Side-chain changes in a minibinder against plasmid stabilisation protein

A glutamate on the first strand of the target, plasmid stabilisation protein, pairs with two arginines of the starting 94-residue minibinder. Beside it, the site extends over strands and helices that mix hydrophobic and charged side chains.

Target sequence: MTYEVIITPEAEQQIINLHRYITEKAGNVIADNYANALLDYLDGFSTFPHRGNKRDDIRQGMRVTHFRHRTIIAFAVDSRKVFIVGIYHGGQSYETDFL

Starting binder: MSREEIKRRLREIVREFRRVYARGELEAQFEYMMRHAESLEELAAARALVAAFRIGEPELAEEIIERTAGDIEAAREVYKELFMEQIRLENARR

The predicted pose of the binder on its target:
Amino acid sequence: MTYEVIITPEAEQQIINLHRYITEKAGNVIADNYANALLDYLDGFSTFPHRGNKRDDIRQGMRVTHFRHRTIIAFAVDSRKVFIVGIYHGGQSYETDFL
Amino acid sequence: MSREEIKRRLREIVREFRRVYARGELEAQFEYMMRHAESLEELAAARALVAAFRIGEPELAEEIIERTAGDIEAAREVYKELFMEQIRLENARR
Repeated sequence: MTYEVIITPEAEQQIINLHRYITEKAGNVIADNYANALLDYLDGFSTFPHRGNKRDDIRQGMRVTHFRHRTIIAFAVDSRKVFIVGIYHGGQSYETDFL
Repeated sequence: MSREEIKRRLREIVREFRRVYARGELEAQFEYMMRHAESLEELAAARALVAAFRIGEPELAEEIIERTAGDIEAAREVYKELFMEQIRLENARR
């Protein structure tokens, strides 16, 4: 069974911001590699969408997982779609975005 | 649905994106489509198409349609390519 992975406009902007953050810390090459790896990881939700932990306590239907320990991916699975709703890095709080 | 019929539907989607793009309503039209799309192939191709509009290259639409119609994996790859370009453009734009 295959799902379509949809990155919301808000999550897309967060990936753009993350790339900028990593560029400032480690340069464009590392930032590009990180963003590409993250996008490849997000594509993996097409076959393994129910990863991570349910966080219905924050928002009904929400799940979270980690990418490389420092990036939190907030997402929801609906029908045959996976909506990537948030990308957080370096200890950014995501809980208030969904209350 | 035949590949030619998929292409025809994608051309209609592009026509609508072009119509709303000048009015600053591209993202609203794409959000409507995400909520109402019933075909995963169509949705995947539409994600790639809207990415081309976001980077200011809507003229790529026909090439994208040719590459992605009926091929979800190709559509995902095109989306990734265009989104990486969007990242680079946005972060160089300071």

All structures and binding outcomes here are computed predictions, not measurements. Each variant is made from the reference, the best design so far, and compared with it. Changes are always in the binder and carry forward only where stated.

(1) Phe17Leu in helix 1 and Glu85Ile in helix 5 replace residues with no steady target contact. The variant ranks better and becomes the reference. Neither new residue engages the target, although binder Lys80 now rests against target Asp43. The contacts do not clearly explain the gain.

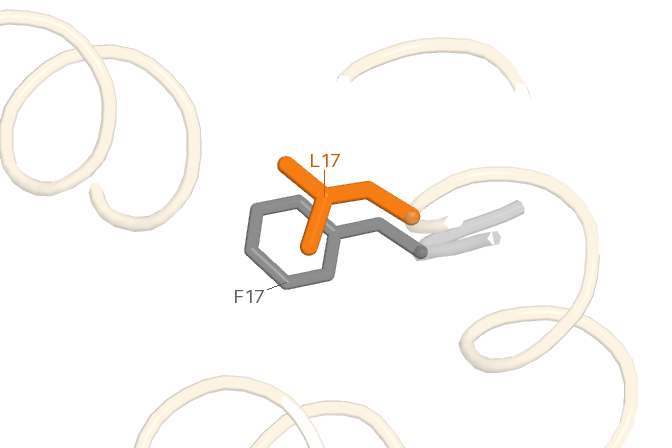
Phe17Leu, with the old side chain gray and the new one orange; target residues, blue in other close-ups, are too distant to draw. The close-ups each come from a single predicted structure, whose polar contacts are dashed; the text counts only contacts that most of the models share.

(2) Glu31Leu and Met34Tyr in helix 2 accompany Leu40Asp in helix 3. Glu31 has no lasting target contact, Met34 touches target Ile6 and Lys81, and Leu40 meets target Tyr3 and Arg80. This combination ranks far worse. Tyr34 keeps Ile6 but lacks the backbone hydrogen bond to Lys81, while Asp40 lies against target Glu4. Placing two acids together may contribute.

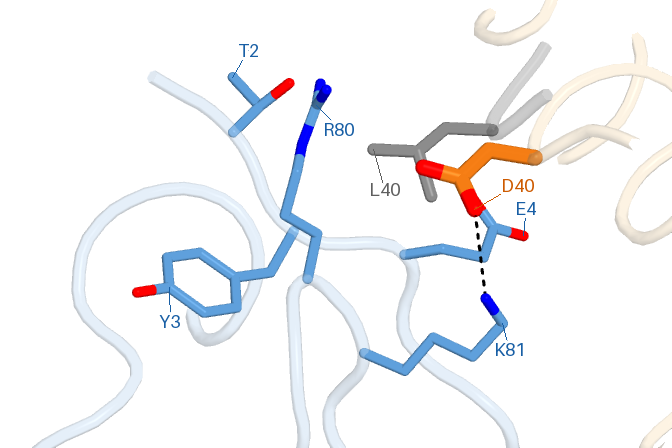
Leu40Asp with target Tyr3, Glu4 and Arg80.

(3) Phe83Leu shrinks a helix 5 residue that touches target Glu12, Ile15, Ile16 and Leu39. The variant ranks worse. Leucine reaches only Leu39, suggesting that, in this reference, it fills the space between the target helices less completely.

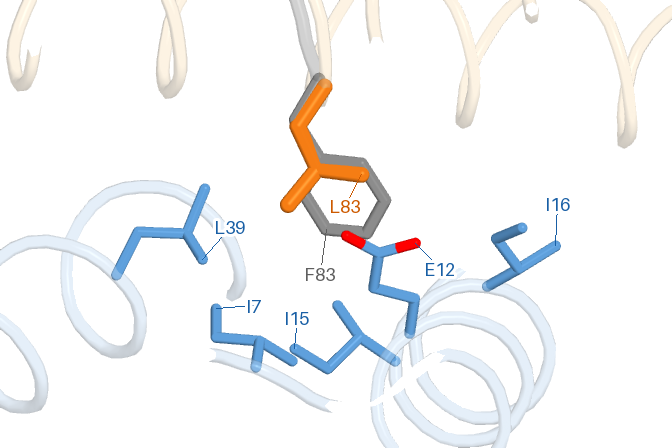
Phe83Leu with target Glu12, Ile15, Ile16 and Leu39.

(4) Met84Leu alters a helix 5 side chain lying along target Asp32, Ala35, Asn36 and Leu39. It ranks worse than the reference. Leucine retains only Asn36 and Leu39, and binder Lys80 no longer rests against target Asp43. Methionine's longer, unbranched chain probably follows this surface more closely.

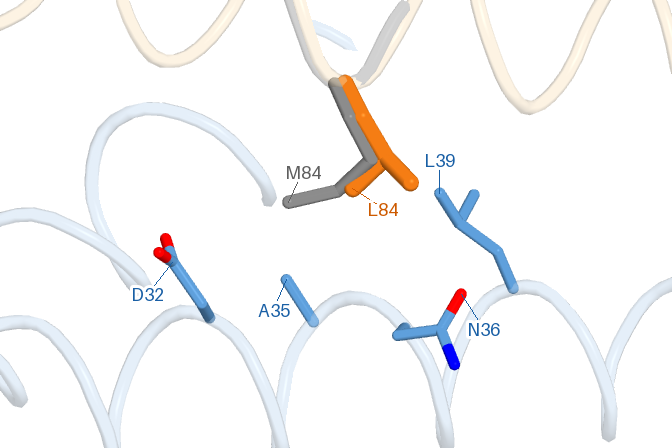
Met84Leu beside target Asp32, Ala35, Asn36 and Leu39.

(5) Tyr79Asn in helix 5 is paired with Arg94Trp at the binder's tail. Tyr79 touches target Ile7 and hydrogen-bonds to target Glu12, while Arg94 lies against the like-charged target Arg20. The ranking is essentially unchanged. Asn79 has no steady partner, Trp94 stays against Arg20, and binder Leu43 and Lys80 lose target Ile6 and Asp43, respectively. Either these contacts matter little or relief of charge repulsion offsets their loss.

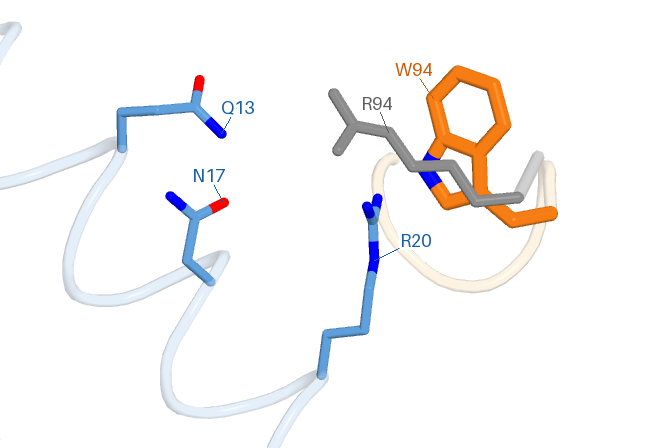
Arg94Trp near target Gln13, Asn17 and Arg20.

(6) Met34Tyr and Leu40Pro replace the methionine at target Ile6 and Lys81 and the leucine at target Tyr3 and Arg80. Together they rank worse. Tyr34 meets target Ile6 and Phe83, Pro40 only grazes the target, and binder Arg76 loses its hydrogen bond to target Tyr3. Proline may disturb helix 3, but the changes cannot be separated.

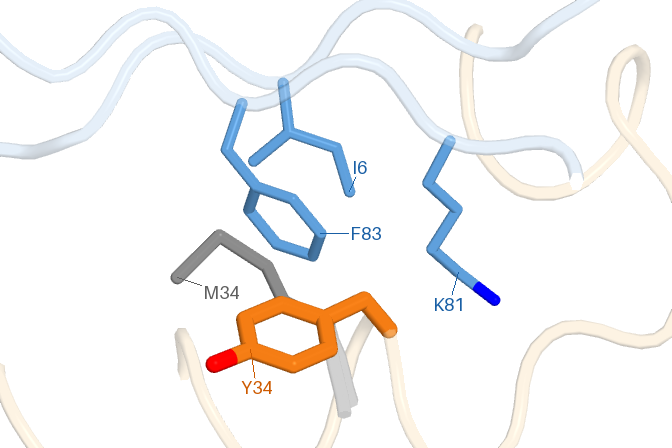
Met34Tyr with target Ile6, Lys81 and Phe83.

(7) Met84His puts a polar ring where methionine spans target Asp32, Ala35, Asn36 and Leu39. The result ranks far worse. Histidine touches Asp32 and hydrogen-bonds to Asn36 but leaves Ala35 and Leu39. As with leucine, reduced nonpolar coverage is the likely cost, and the new bond apparently cannot repay it.

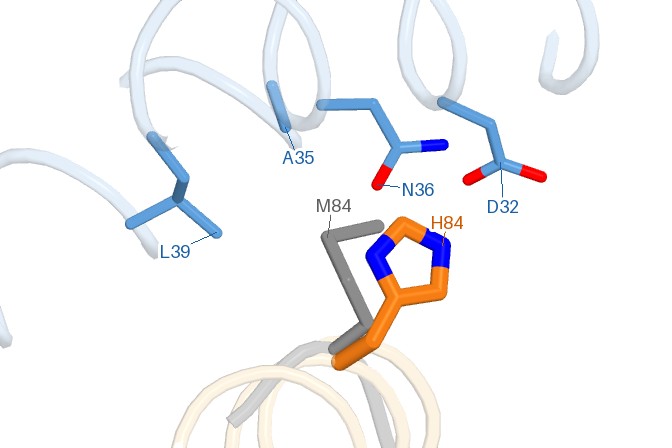
Met84His beside target Asp32, Ala35, Asn36 and Leu39.

(8) Met34Trp, Arg76His and Phe83Trp come together. Met34 touches target Ile6 and Lys81, and binder Phe83 sits between the target helices. Arg76, in helix 5, forms a salt bridge with target Glu4, bonds to the target Tyr3 backbone and touches target Asp43. The variant ranks far worse, with no reliable placement on the target. Crowding by the tryptophans and loss of arginine's charge are both plausible causes.

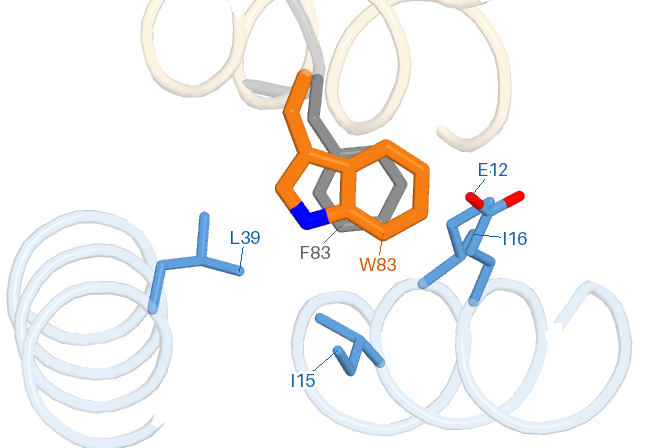
Phe83Trp with target Glu12, Ile15, Ile16 and Leu39.

(9) Asn91Arg, late in helix 5, replaces a residue hydrogen-bonded to target His19, Arg20 and the Ile16 backbone. Variant and reference rank about equally. Arginine lies against His19 and bonds to target Asn28, so one set of polar contacts seems to substitute for another.

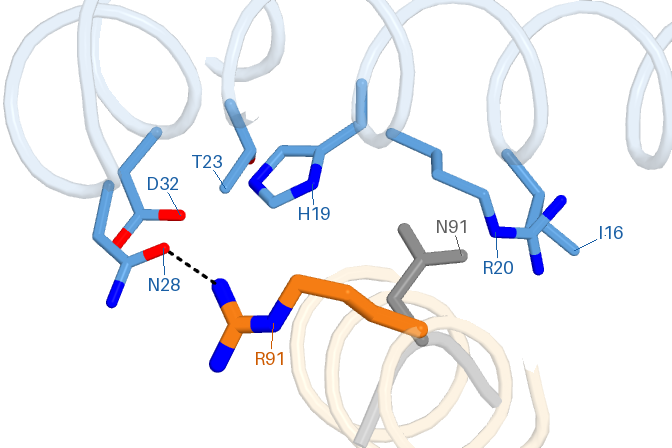
Asn91Arg among target Ile16, His19, Arg20 and Asn28.

(10) Leu43Ser shortens a helix 3 residue nestled against target Glu4, Ile6 and Lys81. The change ranks worse. Serine contacts only Glu4, gaining a hydrogen bond, while binder Arg47 and Arg76 both lose their salt bridges to that glutamate. Leucine probably covers the strand surface and also helps position these charge pairs.

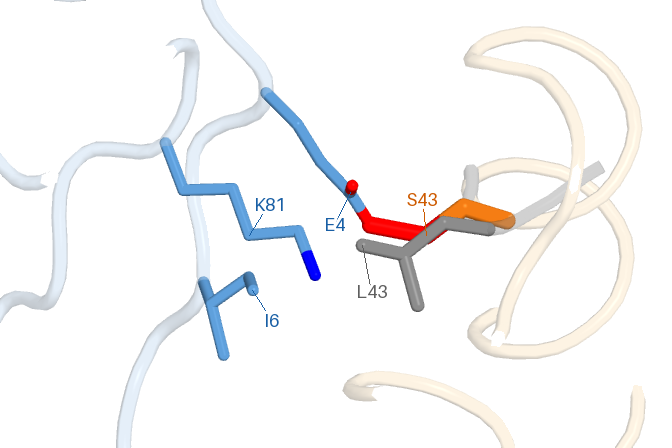
Leu43Ser with target Glu4, Ile6 and Lys81.

(11) Arg54Trp in helix 3 joins Arg76Glu and Phe83His. The arginines pair with target Glu12 and Glu4, respectively, and the phenylalanine lies among target Ile15, Ile16 and Leu39. This variant ranks far worse. Its position on the target is uncertain, so contacts offer no explanation, though removing positive charge opposite an acidic surface is expected to be unfavorable.

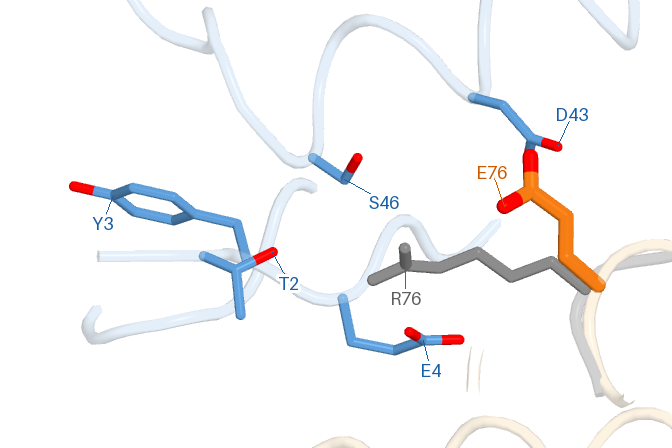
Arg76Glu, laid onto the reference pose, near target Tyr3, Glu4 and Asp43.

(12) Glu27Met in helix 2 and Arg47Glu in helix 3 accompany Asn91Tyr. Glu27 brushes target Pro9, Arg47 pairs with target Glu4 and bonds to the target Val5 backbone, and Asn91 bonds to target Ile16, His19 and Arg20. The set ranks worse. Met27 settles on Pro9 and Tyr91 on target Arg20 and Thr23, but Glu47 faces Glu4. Repulsion between these acids is a likely contributor.

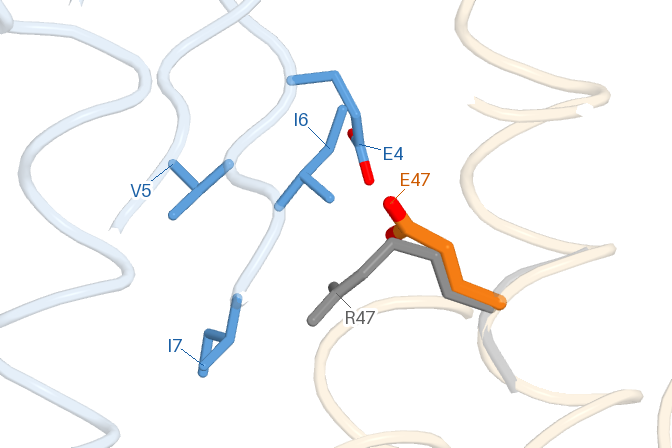
Arg47Glu beside target Glu4, Val5, Ile6 and Ile7.

(13) Gln86Arg lengthens a helix 5 residue that only skims target Ile16. It ranks better and is carried into the new reference. Arg86 forms a salt bridge with target Glu12, and binder Ile87 gains contact with Ile16. Adding a complementary charge beside the hydrophobic patch probably accounts for the improvement.

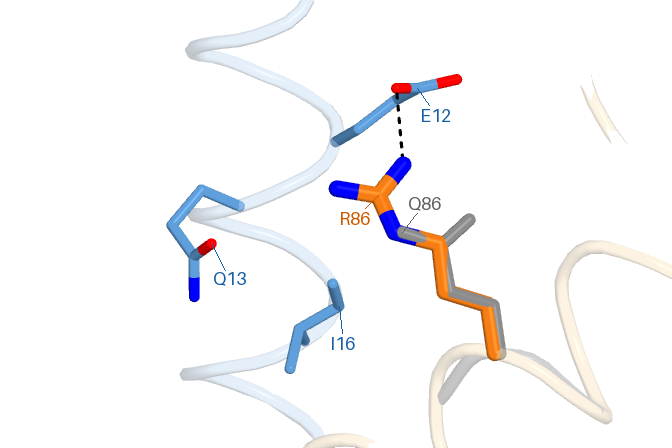
Gln86Arg with target Glu12, Gln13 and Ile16.

(14) Leu43Lys and Arg47Phe are combined with Ile72Arg in helix 5. Leu43 covers target Glu4, Ile6 and Lys81, Arg47 engages target Glu4, Val5 and Ile6, and Ile72 scarcely reaches Glu4. The variant ranks far worse. Lys43 approaches the like-charged Lys81, Phe47 keeps only Ile6, and Arg72 makes marginal contact. Repulsion and lost polar bonds may together loosen the fit along the strand.

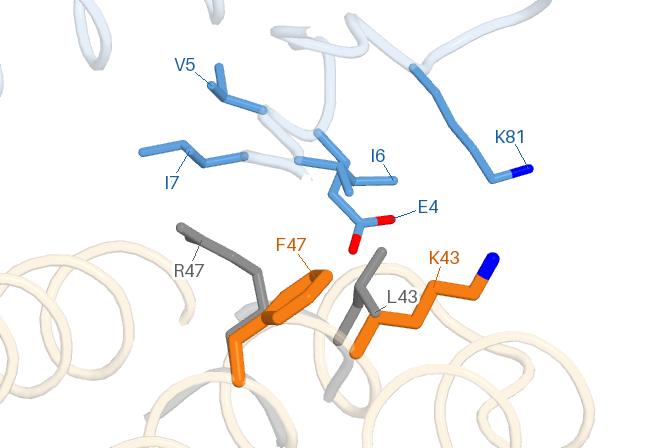
Arg47Phe and Leu43Lys with target Glu4, Val5, Ile6 and Lys81.

(15) Arg54Tyr, Phe83Lys and Glu90Met replace, respectively, a partner of target Glu12, the ring between the target helices and a helix 5 residue touching target Ile16. These changes rank far worse. Tyr54 only grazes target Pro9, and Met90 keeps Ile16. Lys83 pairs with Glu12 and touches target Leu39 but leaves target Ile15 and Ile16. A charge in this largely nonpolar space may cost more than its salt bridge returns.

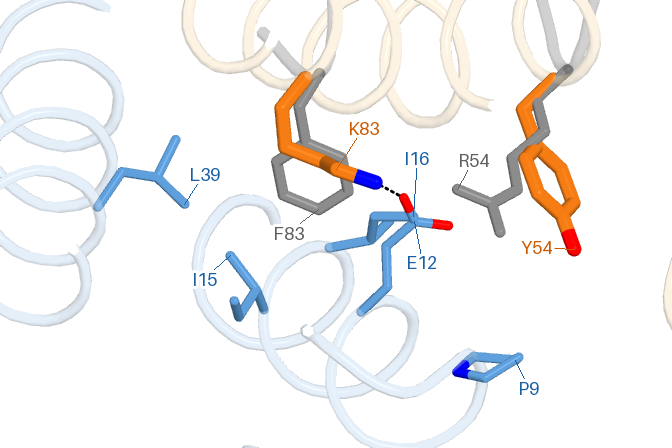
Phe83Lys and Arg54Tyr with target Pro9, Glu12, Ile15, Ile16 and Leu39.

(16) Met34Trp, Tyr79Met and Phe83Asp are introduced together. Met34 touches target Ile6 and the target's own Phe83, Tyr79 meets target Ile7 and Glu12, and binder Phe83 contacts target Glu12, Ile15, Ile16 and Leu39. The variant ranks far worse, and no dependable arrangement of the complex emerges. Aspartate seems poorly suited to acidic and hydrophobic neighbors, though the other changes may share responsibility.

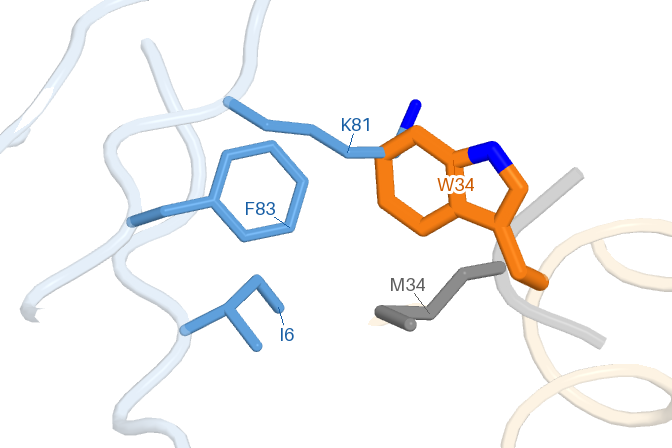
Met34Trp, laid onto the reference pose, near target Ile6, Lys81 and Phe83.

(17) Val20Leu in helix 1 and Glu73Pro in helix 5, both at positions without steady target contact, accompany Phe83Leu at the ring touching target Glu12, Ile15, Ile16 and Leu39. The combination ranks better and becomes the reference. Leu83 keeps Glu12 and Leu39, while Leu20 and Pro73 stay off the interface. Binder Phe30 gains target Thr8 and Pro9, and binder Arg54 loses its salt bridge. Because Phe83Leu alone ranks worse in variant 3, its companions or the inherited Arg86 may compensate, perhaps by adjusting how the helices sit.

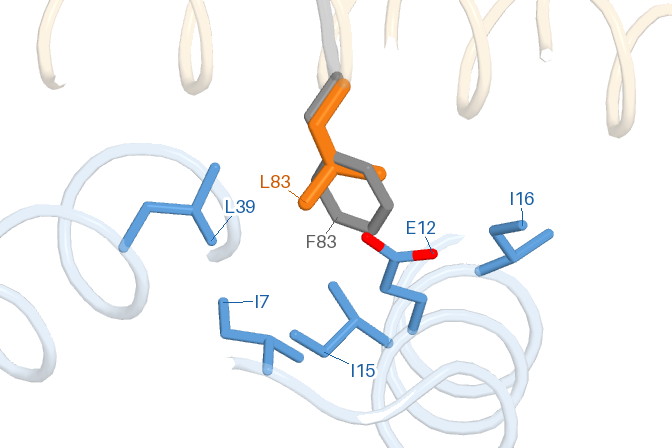
Phe83Leu with target Ile7, Glu12, Ile15, Ile16 and Leu39.

Variant 17 is the best design overall, ranking far better than the start, with a confidently predicted interface. It carries Phe17Leu, Val20Leu, Glu73Pro, Phe83Leu, Glu85Ile and Gln86Arg.

Final binder: MSREEIKRRLREIVRELRRLYARGELEAQFEYMMRHAESLEELAAARALVAAFRIGEPELAEEIIERTAGDIPAAREVYKELLMIRIRLENARR

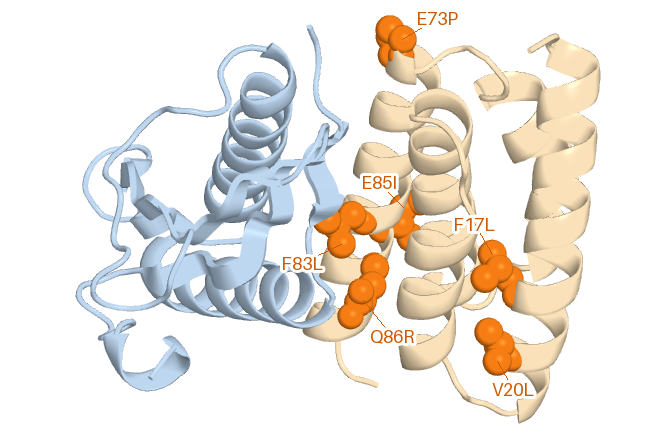
The final complex, with the target pale blue, the binder pale orange and side chains that differ from the start as orange spheres.

Along the target strands, the predictions favor leucine at binder position 43, against target Glu4 and Ile6. The best design also retains nonpolar Met34 and Leu40 nearby, with Arg47 and Arg76 pairing with Glu4 and bonding to the target backbone, although these four are changed only in combinations.

Along the target helices, the predictions favor a long, flexible methionine at binder position 84, an arginine at 86 for target Glu12, and a moderately sized hydrophobic residue at 83: phenylalanine, or leucine in the final context. Position 91 accepts asparagine or arginine, positions 79 and 94 tolerate a joint change, and changes outside the interface can help.

The predictions disfavor trading nonpolar coverage for a hydrogen bond at binder position 43 or 84. Less directly, the combined variants argue against acids facing target Glu4, lysine beside target Lys81, large aromatic rings at binder position 34, and charged, polar or oversized side chains at binder position 83.